# Fitting a strand into a Lactiplantibacillus surface protein

Let's begin with a tryptophan. It is the only one in our binding site, and it sits between two threonines on a strand near the end of the target, a cell surface protein from Lactiplantibacillus mudanjiangensis. Alongside it lies a minibinder of 63 residues.

Here is the target: MKKHWGLMTLGVVALFAMPIAGQATSIVSGGNTNATVSIVDGDGDIELTTAPSIDFGSVKATAGSTTITATSVNDPITVTNSGKTSGWNVTVNGDGFKDGSGEIDLGATLHLDNGTPTPVDSTNISTAPTAPAKLAVDGSGTDVNAFTAQTKAGVGDWTDVFSTSNVTLDIPAGATPNDYSTNLTWTLTNAPA

And here is the starting design: QRRRRLNGAGRRYVTRAEDFAELRLLDDGEDPAAVEAARLEAFERRREEFRAKRTYEYEDPDQ

Predicted structure:
């Protein structure tokens, strides 16, 4: 194949290039040399290592519907990927903001808007994953896409960072005083969405 | 029985992490400053509990 002509080396080397096998190459009479490296898959799977815990604080109940802003968003979404090229996606669902007994559902919608894909290592050369500008979690148990890498993207360690100003909760009219919480289930699949 | 195979060293898989979001809607006459310290301590304790429950599950999503 013509793409093998980068193959050469002074009198010690064997000349060949294979697209998959990592090998030092080459021999040429009259003498060029090559340096090559073969990078193999890292140990371990693509891993979801953190996800946000969200506090909306304490607010007064109102007669009408209201939208409140998170007081803290603790941890980004973090995906750890040691060289896998399959792509990946992270989805989230919620089971609804419920009181401690689970009998009262607030009917609230959580918004996680404008997540900012950020590499853990600023020198990372991989194509960045994407995050939607609008992400709504309404307690239906429906998985919604939060963070996606296409094939050959999202290699290395990546976070999706949410500022508190982008994390809001829509509370319907008629909400009653109580403590409310939702479980959030974050699911990583090693393929694009 | 498998319907699809992945090439190479990896399989298709799914992993899950659990977390949460919370708020308090105050009763009429409650002072948020009076309850805030206990509420934040409970929040952080709950974060630690969820972090401890995180598991890596290997699943074939095509099954």
């Amino acid at each position: 194949m013509k793409k093998h002509w980068g193959l050469m080396t002074l009198g010690v080397v064997a000349l060949f290039a294979m697209p998959i096998a990592g090998q030092a190459t080459s021999i040429v009479s009259g003498g060029n040399t090559n340096a090559t490296v073969s990078i193999v898959d890292g140990d371990g799977d693509i891993e979801l290592t953190t996800a946000p815990s969200i506090d909306f604080g304490s607010v007064k109940a109102t007669a009408g519907s209201t939208t409140i802003t998170a007081t803290s968003v603790n941890d980004p979404i973090t995906v750890t990927n040691s060289g896998k090229t399959s792509g990946w996606n992270v989805t989230v669902n919620g089971d609804g903001f419920k009181d401690g007994s689970g009998e009262i559902d607030l009917g609230a919608t959580l918004h996680l808007d404008n997540g900012t894909p950020t590499p853990v290592d600023s020198t990372n050369i991989s194509t960045a994953p994407t995050a939607p500008a609008k992400l709504a979690v309404d307690g239906s148990g429906t998985d919604v896409n939060a963070f996606t890498a296409q094939t050959k993207a999202g290699v290395g360690d990546w976070t999706d960072v949410f500022s508190t100003s982008n994390v809001t909760l829509d509370i319907p009219a008629g909400a009653t005083p109580n403590d409310y919480s939702t479980n959030l289930t974050w699911t990583l699949t090693n393929a694009p969405a | 029985q498998r319907r699809r195979r992945l090439n190479g060293a990896g399989r298709r898989y799914v992993t899950r992490a659990e977390d949460f979001a919370e708020l308090r809607l105050l009763d009429d006459g409650e002072d948020p400053a009076a309850v805030e310290a206990a509420r934040l301590e409970a929040f952080e304790r709950r974060r630690e509990e969820f972090r401890a429950k995180r598991t890596y599950e290997y699943e074939d999503p095509d099954q």

None of these binders has been made or assayed, so every structure and every effect on binding is a prediction.

The binder's first strand runs from Y13 to L26. Its backbone hydrogen-bonds to the target from N190 back to N178, passing our tryptophan, W186. From binder position 20 onward, its other edge also pairs with the target, between I54 and V59. A binder helix lies over this arrangement, reaching the target's D55 and D75 with arginines. Each round makes one or two substitutions in the best design so far, which we'll call the working design.

## The middle of the strand

Round one is E22Y, and the result is a large predicted loss. The binder's E22 pairs through its backbone with the target's I54 and F56, while its side chain rests against S181, near the negative charge of D55. You might expect removing a like charge to help, yet with tyrosine the binder cannot be placed reliably. The ring may be too bulky here, though we have no trustworthy structure to check.

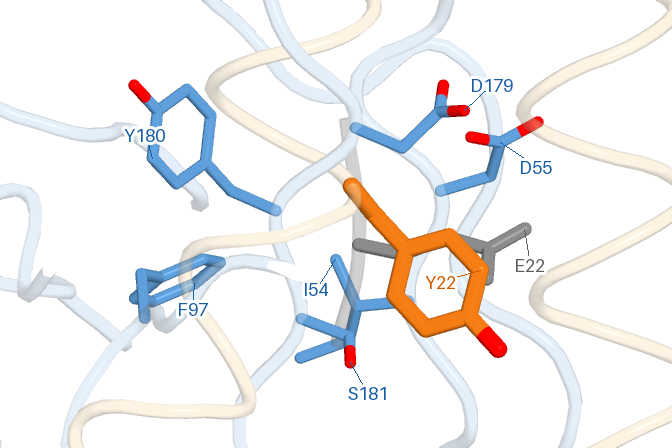
E22Y is laid onto the earlier pose, with the old side chain gray, the new one orange and target residues, including I54, D55 and S181, blue. Only one of the repeated predictions is pictured each time, with dashes for its possible hydrogen bonds; the text follows the consensus of the predictions, so the two can differ.

Round two combines E22D/R51S and scores far below the working design. Aspartate keeps the charge at position 22 on a shorter side chain, one that generally suits strands poorly. Serine cannot make the salt bridge that the helix's R51 forms with the target's D75. Either could matter, and the modelled complex is too uncertain to separate them.

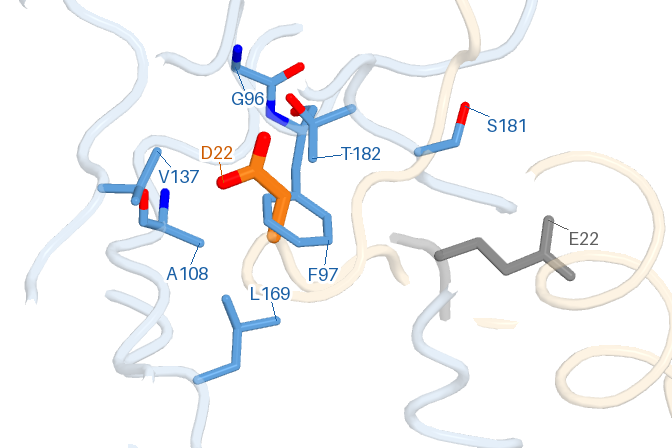
E22D is overlaid on the earlier pose, with target residues including F97, S181 and T182.

With E22K/L25K in round three, predicted affinity falls steeply. Lysine at 22 could in principle complement the target's D55. But the binder also gives up L25, which nestles against the target's A175, T176, P177 and Y180, a largely nonpolar spot where a charge is plausibly unwelcome. No dependable binding arrangement emerges, so we cannot assign the blame, and we keep the starting design.

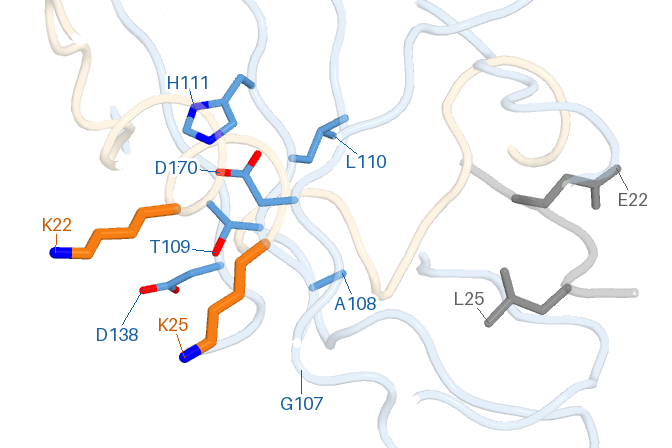
E22K/L25K is superimposed on the earlier pose, with target residues including L110, H111, D138 and D170.

## Along the target's threonines

Round four, E18S/L40G, leaves predicted affinity about where it was. The binder's E18 hydrogen-bonds to the target's T185, whereas serine only grazes L184. In the helix, glycine loses the faint touch of L40 on the target's D55. The binder's E36 gains a hydrogen bond to the target's S58 as R39 loses one. These changes may be minor or may offset each other, and we carry neither substitution forward.

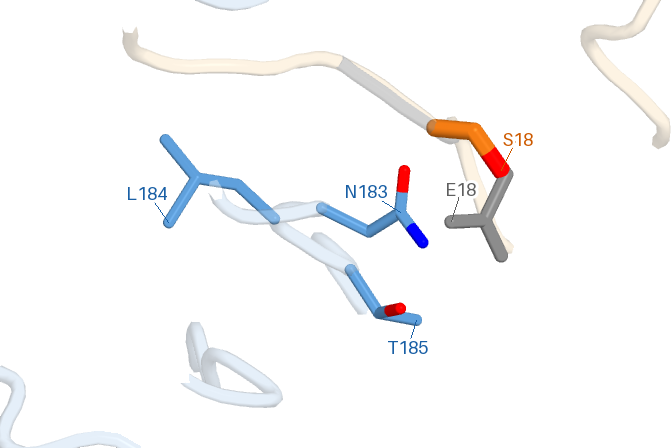
E18S appears beside the target's N183, L184 and T185.

In round five we have V14R, a predicted gain. Valine only brushes the target from T187 to T189, while arginine lies against both threonines. Its long side chain probably covers a surface that valine cannot reach. Farther along, the binder's L25 loses contact with the target's T176, but the balance is favorable and R14 joins the working design.

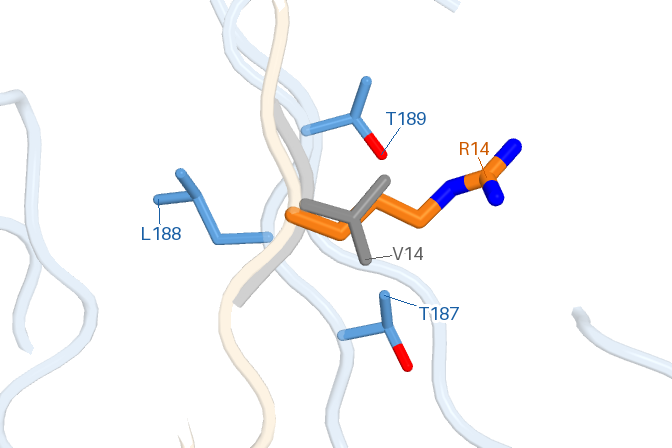
V14R is shown with the target's T187, L188 and T189.

## The hydrophobic patch at the strand's far end

Round six brings L25T/D27I, which is expected to be a much weaker binder. In the working design, L25 sits against the target's A175, P177 and Y180, and D27, in the following binder loop, also touches P177. The variant has no reliable placement. Both polar replacements for L25 now accompany large losses, which suggests that this spot prefers a hydrophobic side chain, although each comes with a second substitution.

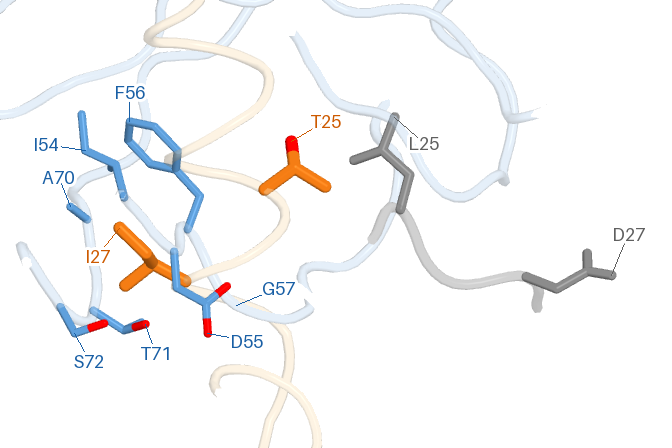
L25T/D27I is laid onto the earlier pose, with target residues including I54, D55, F56 and G57.

For D19S/L23I, in round seven, predicted affinity rises. The binder's D19 hydrogen-bonds to the target's S53. Serine bonds instead to the backbone of P52 and to our tryptophan, W186, so a small, neutral hydroxyl seems to suit this niche. At binder position 23, isoleucine keeps leucine's contacts with the target's F56 and I68 and adds V59 and L169. Its branching near the backbone also tends to favor strands. We cannot divide the credit, and both substitutions go forward.

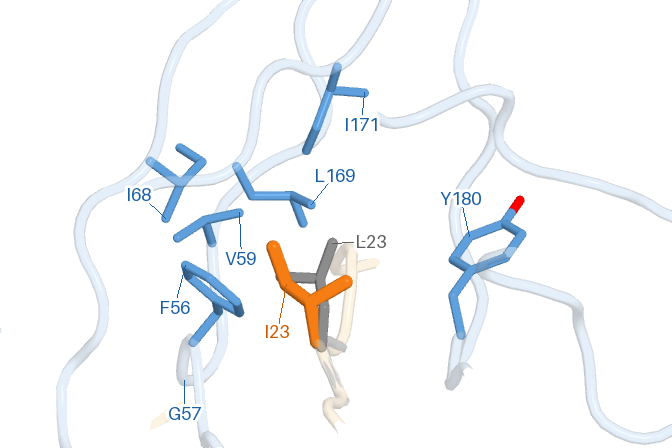
L23I sits among target residues including F56, V59, I68 and L169.

Round eight tries R12N/I23Y, and it scores below the working design. Tyrosine retains isoleucine's contacts and extends to the target's F97, L106, I171 and Y180. But touching more need not mean fitting better: the ring may crowd the pocket or bury its hydroxyl unfavorably. The binder's F20 loses a backbone hydrogen bond to the target's S53, and asparagine gives up R12's contact with the target's T189, so the cause remains open. We retain R12 and I23.

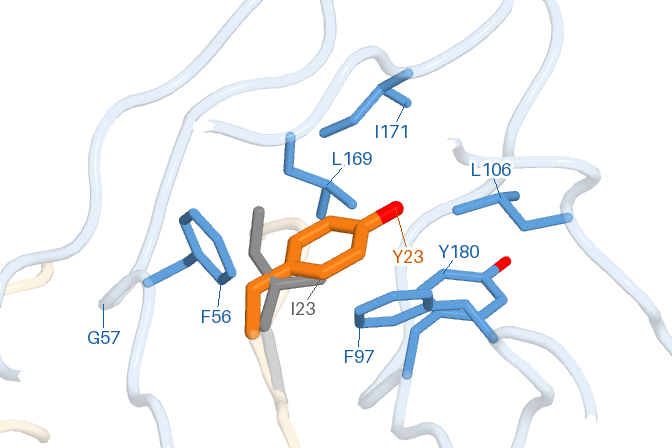
I23Y is drawn with target residues including F56, F97, L106, I171 and Y180.

## The helix and the strand beside it

Round nine pairs E22A/E36Q, and the variant is expected to be a stronger binder. Alanine preserves the backbone pairing at position 22 while removing the negative charge near the target's D55. In the helix, E36 hardly reaches the target's S58, but glutamine hydrogen-bonds to both S58 and D55 and rests on G57. The binder's R39 also shifts, gaining a salt bridge to the target's D179.

Less repulsion is a tempting explanation, but remember that tyrosine and lysine also remove the acid at 22. Alanine's small size may matter, or glutamine may supply the benefit. Both substitutions enter the working design.

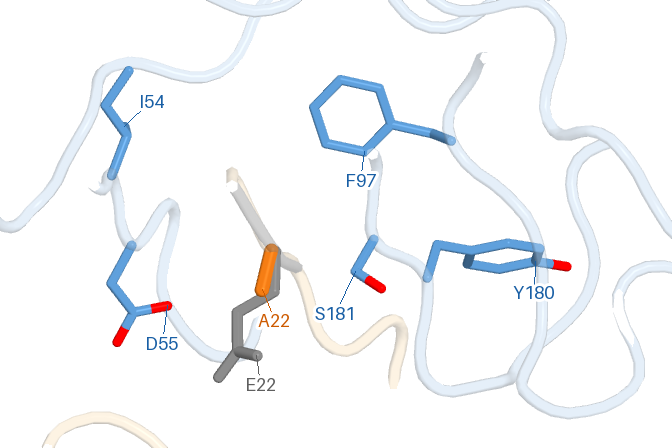
E22A is shown near the target's I54, D55 and S181.

In round ten, Y13F/F50L makes no appreciable predicted difference. Phenylalanine at the start of the binder's strand still lies against the target's D45, I46 and N190, losing only tyrosine's hydrogen bond to the I46 backbone. In the helix, leucine drops F50's contact with the target's N183. Neither interaction looks essential, and the working design stays as it is.

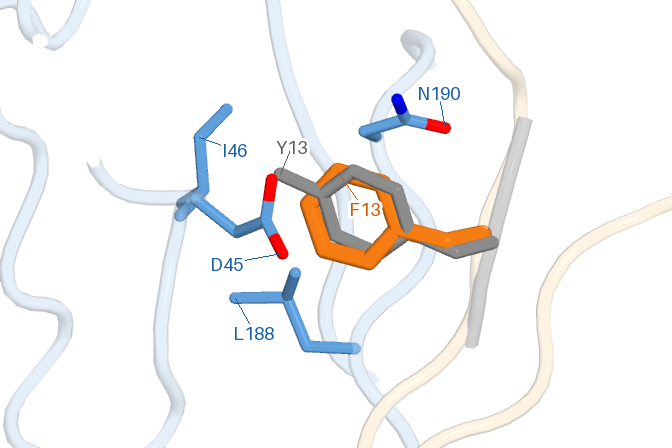
Y13F appears with the target's D45, I46, L188 and N190.

A37R is round eleven, and predicted affinity falls. Neither side chain at this helix position makes lasting contact with the target. Elsewhere, the binder's R39 gains contact with the target's G57, and its R51 sits less closely on the target's D75. Those shifts don't really explain the loss. Alanine stays.

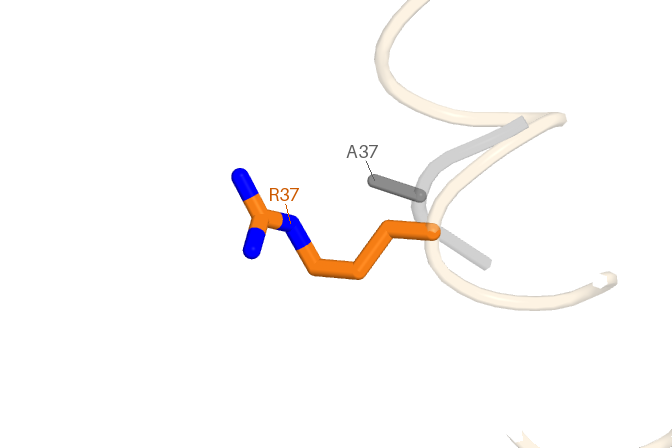
A37R is shown with no target residue near enough to draw.

Round twelve takes F50L alone, which scores level with the working design. Contact with the target's N183 disappears again, and the binder's R54 lets go of the target's T49. This supports the idea that the aromatic ring contributes little, though leucine offers no advantage and is not adopted.

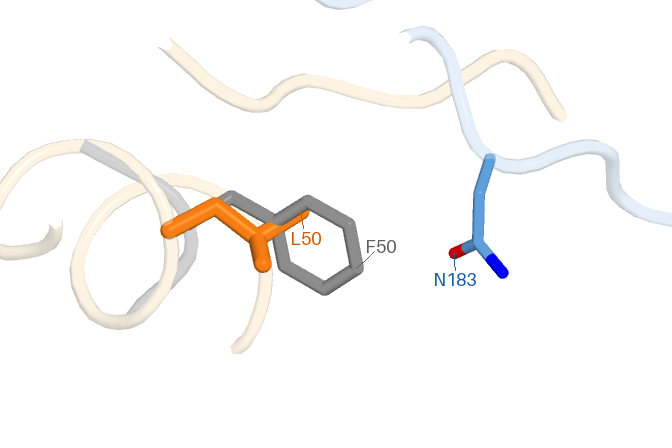
F50L is drawn beside the target's N183.

## The strand's near half and its neighbors

Round thirteen, A17N/F20L, gives a predicted loss. Asparagine keeps alanine's backbone pairing with the target's W186 and adds a hydrogen bond to the backbone of L48. Leucine, however, loses the packing of F20 against the target's S53. The binder's S19 and Q36 also shed contacts, including Q36's bond to the target's D55. Perhaps position 17 needs to stay small, or position 20 needs its ring. We leave both as they were.

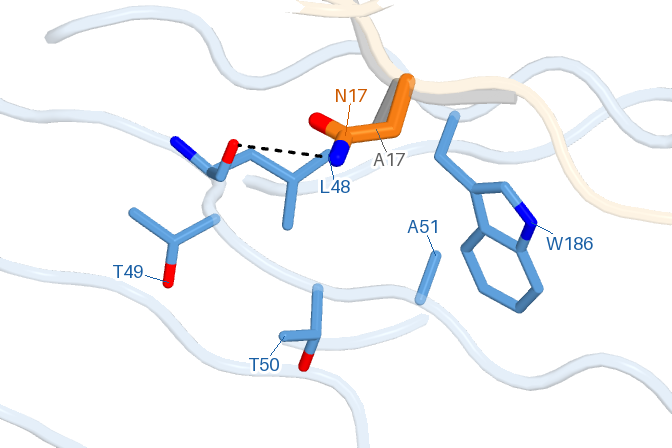
A17N is shown with target residues including L48, A51 and W186.

With T15I in round fourteen, predicted affinity holds steady. Both residues pair with the backbone of the target's L188, and isoleucine adds packing against E47 and L188. Meanwhile, the binder's Y13 loses packing on the target's I46, and its R16 loses a hydrogen bond to the target's T187. It looks like an even trade, and threonine remains.

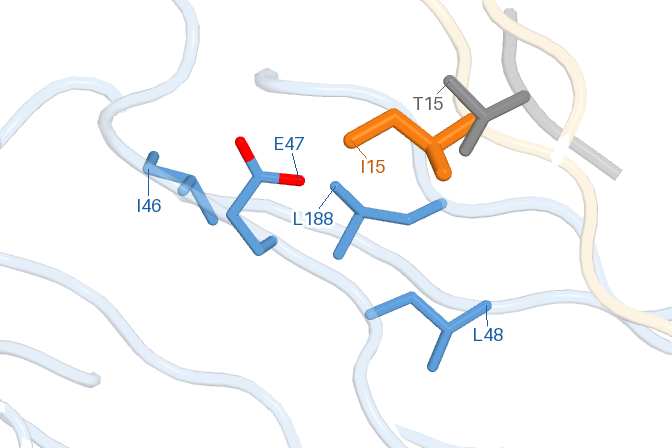
T15I lies beside the target's I46, E47, L48 and L188.

Round fifteen makes Y56K, and it scores about the same as the working design. From the binder's second strand, tyrosine touches and hydrogen-bonds to the target's D45. Lysine forms salt bridges with D45 and E47 instead. Charged groups pay a price for shedding water, which may be why the exchange brings no predicted benefit. We keep tyrosine.

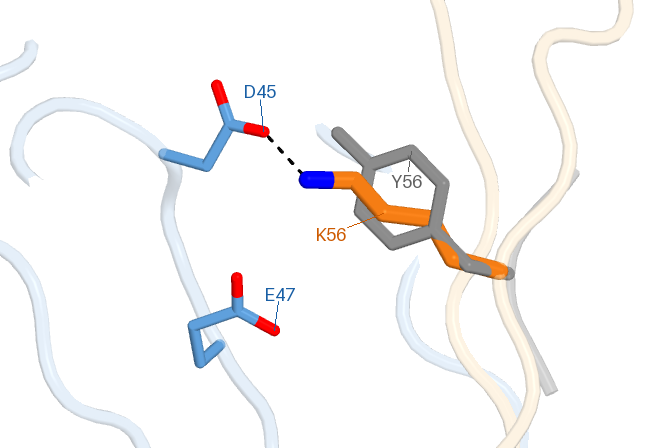
Y56K is shown with the target's D45 and E47, the old binder laid onto the new pose.

## The whole interface

The best design overall carries V14R/D19S/E22A/L23I/E36Q and is expected to be a much stronger binder than the starting design, with a confidently modelled interface.

Its sequence is: QRRRRLNGAGRRYRTRAESFAAIRLLDDGEDPAAVQAARLEAFERRREEFRAKRTYEYEDPDQ

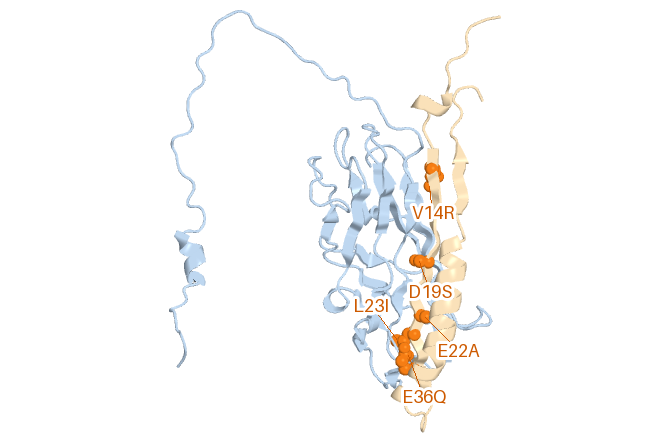
The final complex has the target in pale blue and the binder in pale orange, with side chains that differ from the start as orange spheres.

So what does this target want? The predictions favor a strand paired through its backbone from binder position 13 to 26. Along it, they favor arginine's reach at 14, the one gain isolated to a single substitution. Paired substitutions point to a small hydroxyl at 19 near the target's tryptophan, alanine at 22, isoleucine at 23 and leucine at 25, and they give reason to keep A17 and F20. On the helix, the favored design has neutral glutamine at 36 and arginines at 39, 47 and 51 facing the target's aspartates.

Binder positions 13, 15, 18, 40, 50 and 56 tolerate the alternatives tried. The predictions argue directly against tyrosine at 22 and arginine at 37. More tentatively, they discourage aspartate or lysine at 22, a bulky aromatic at 23, and a polar or charged side chain at 25.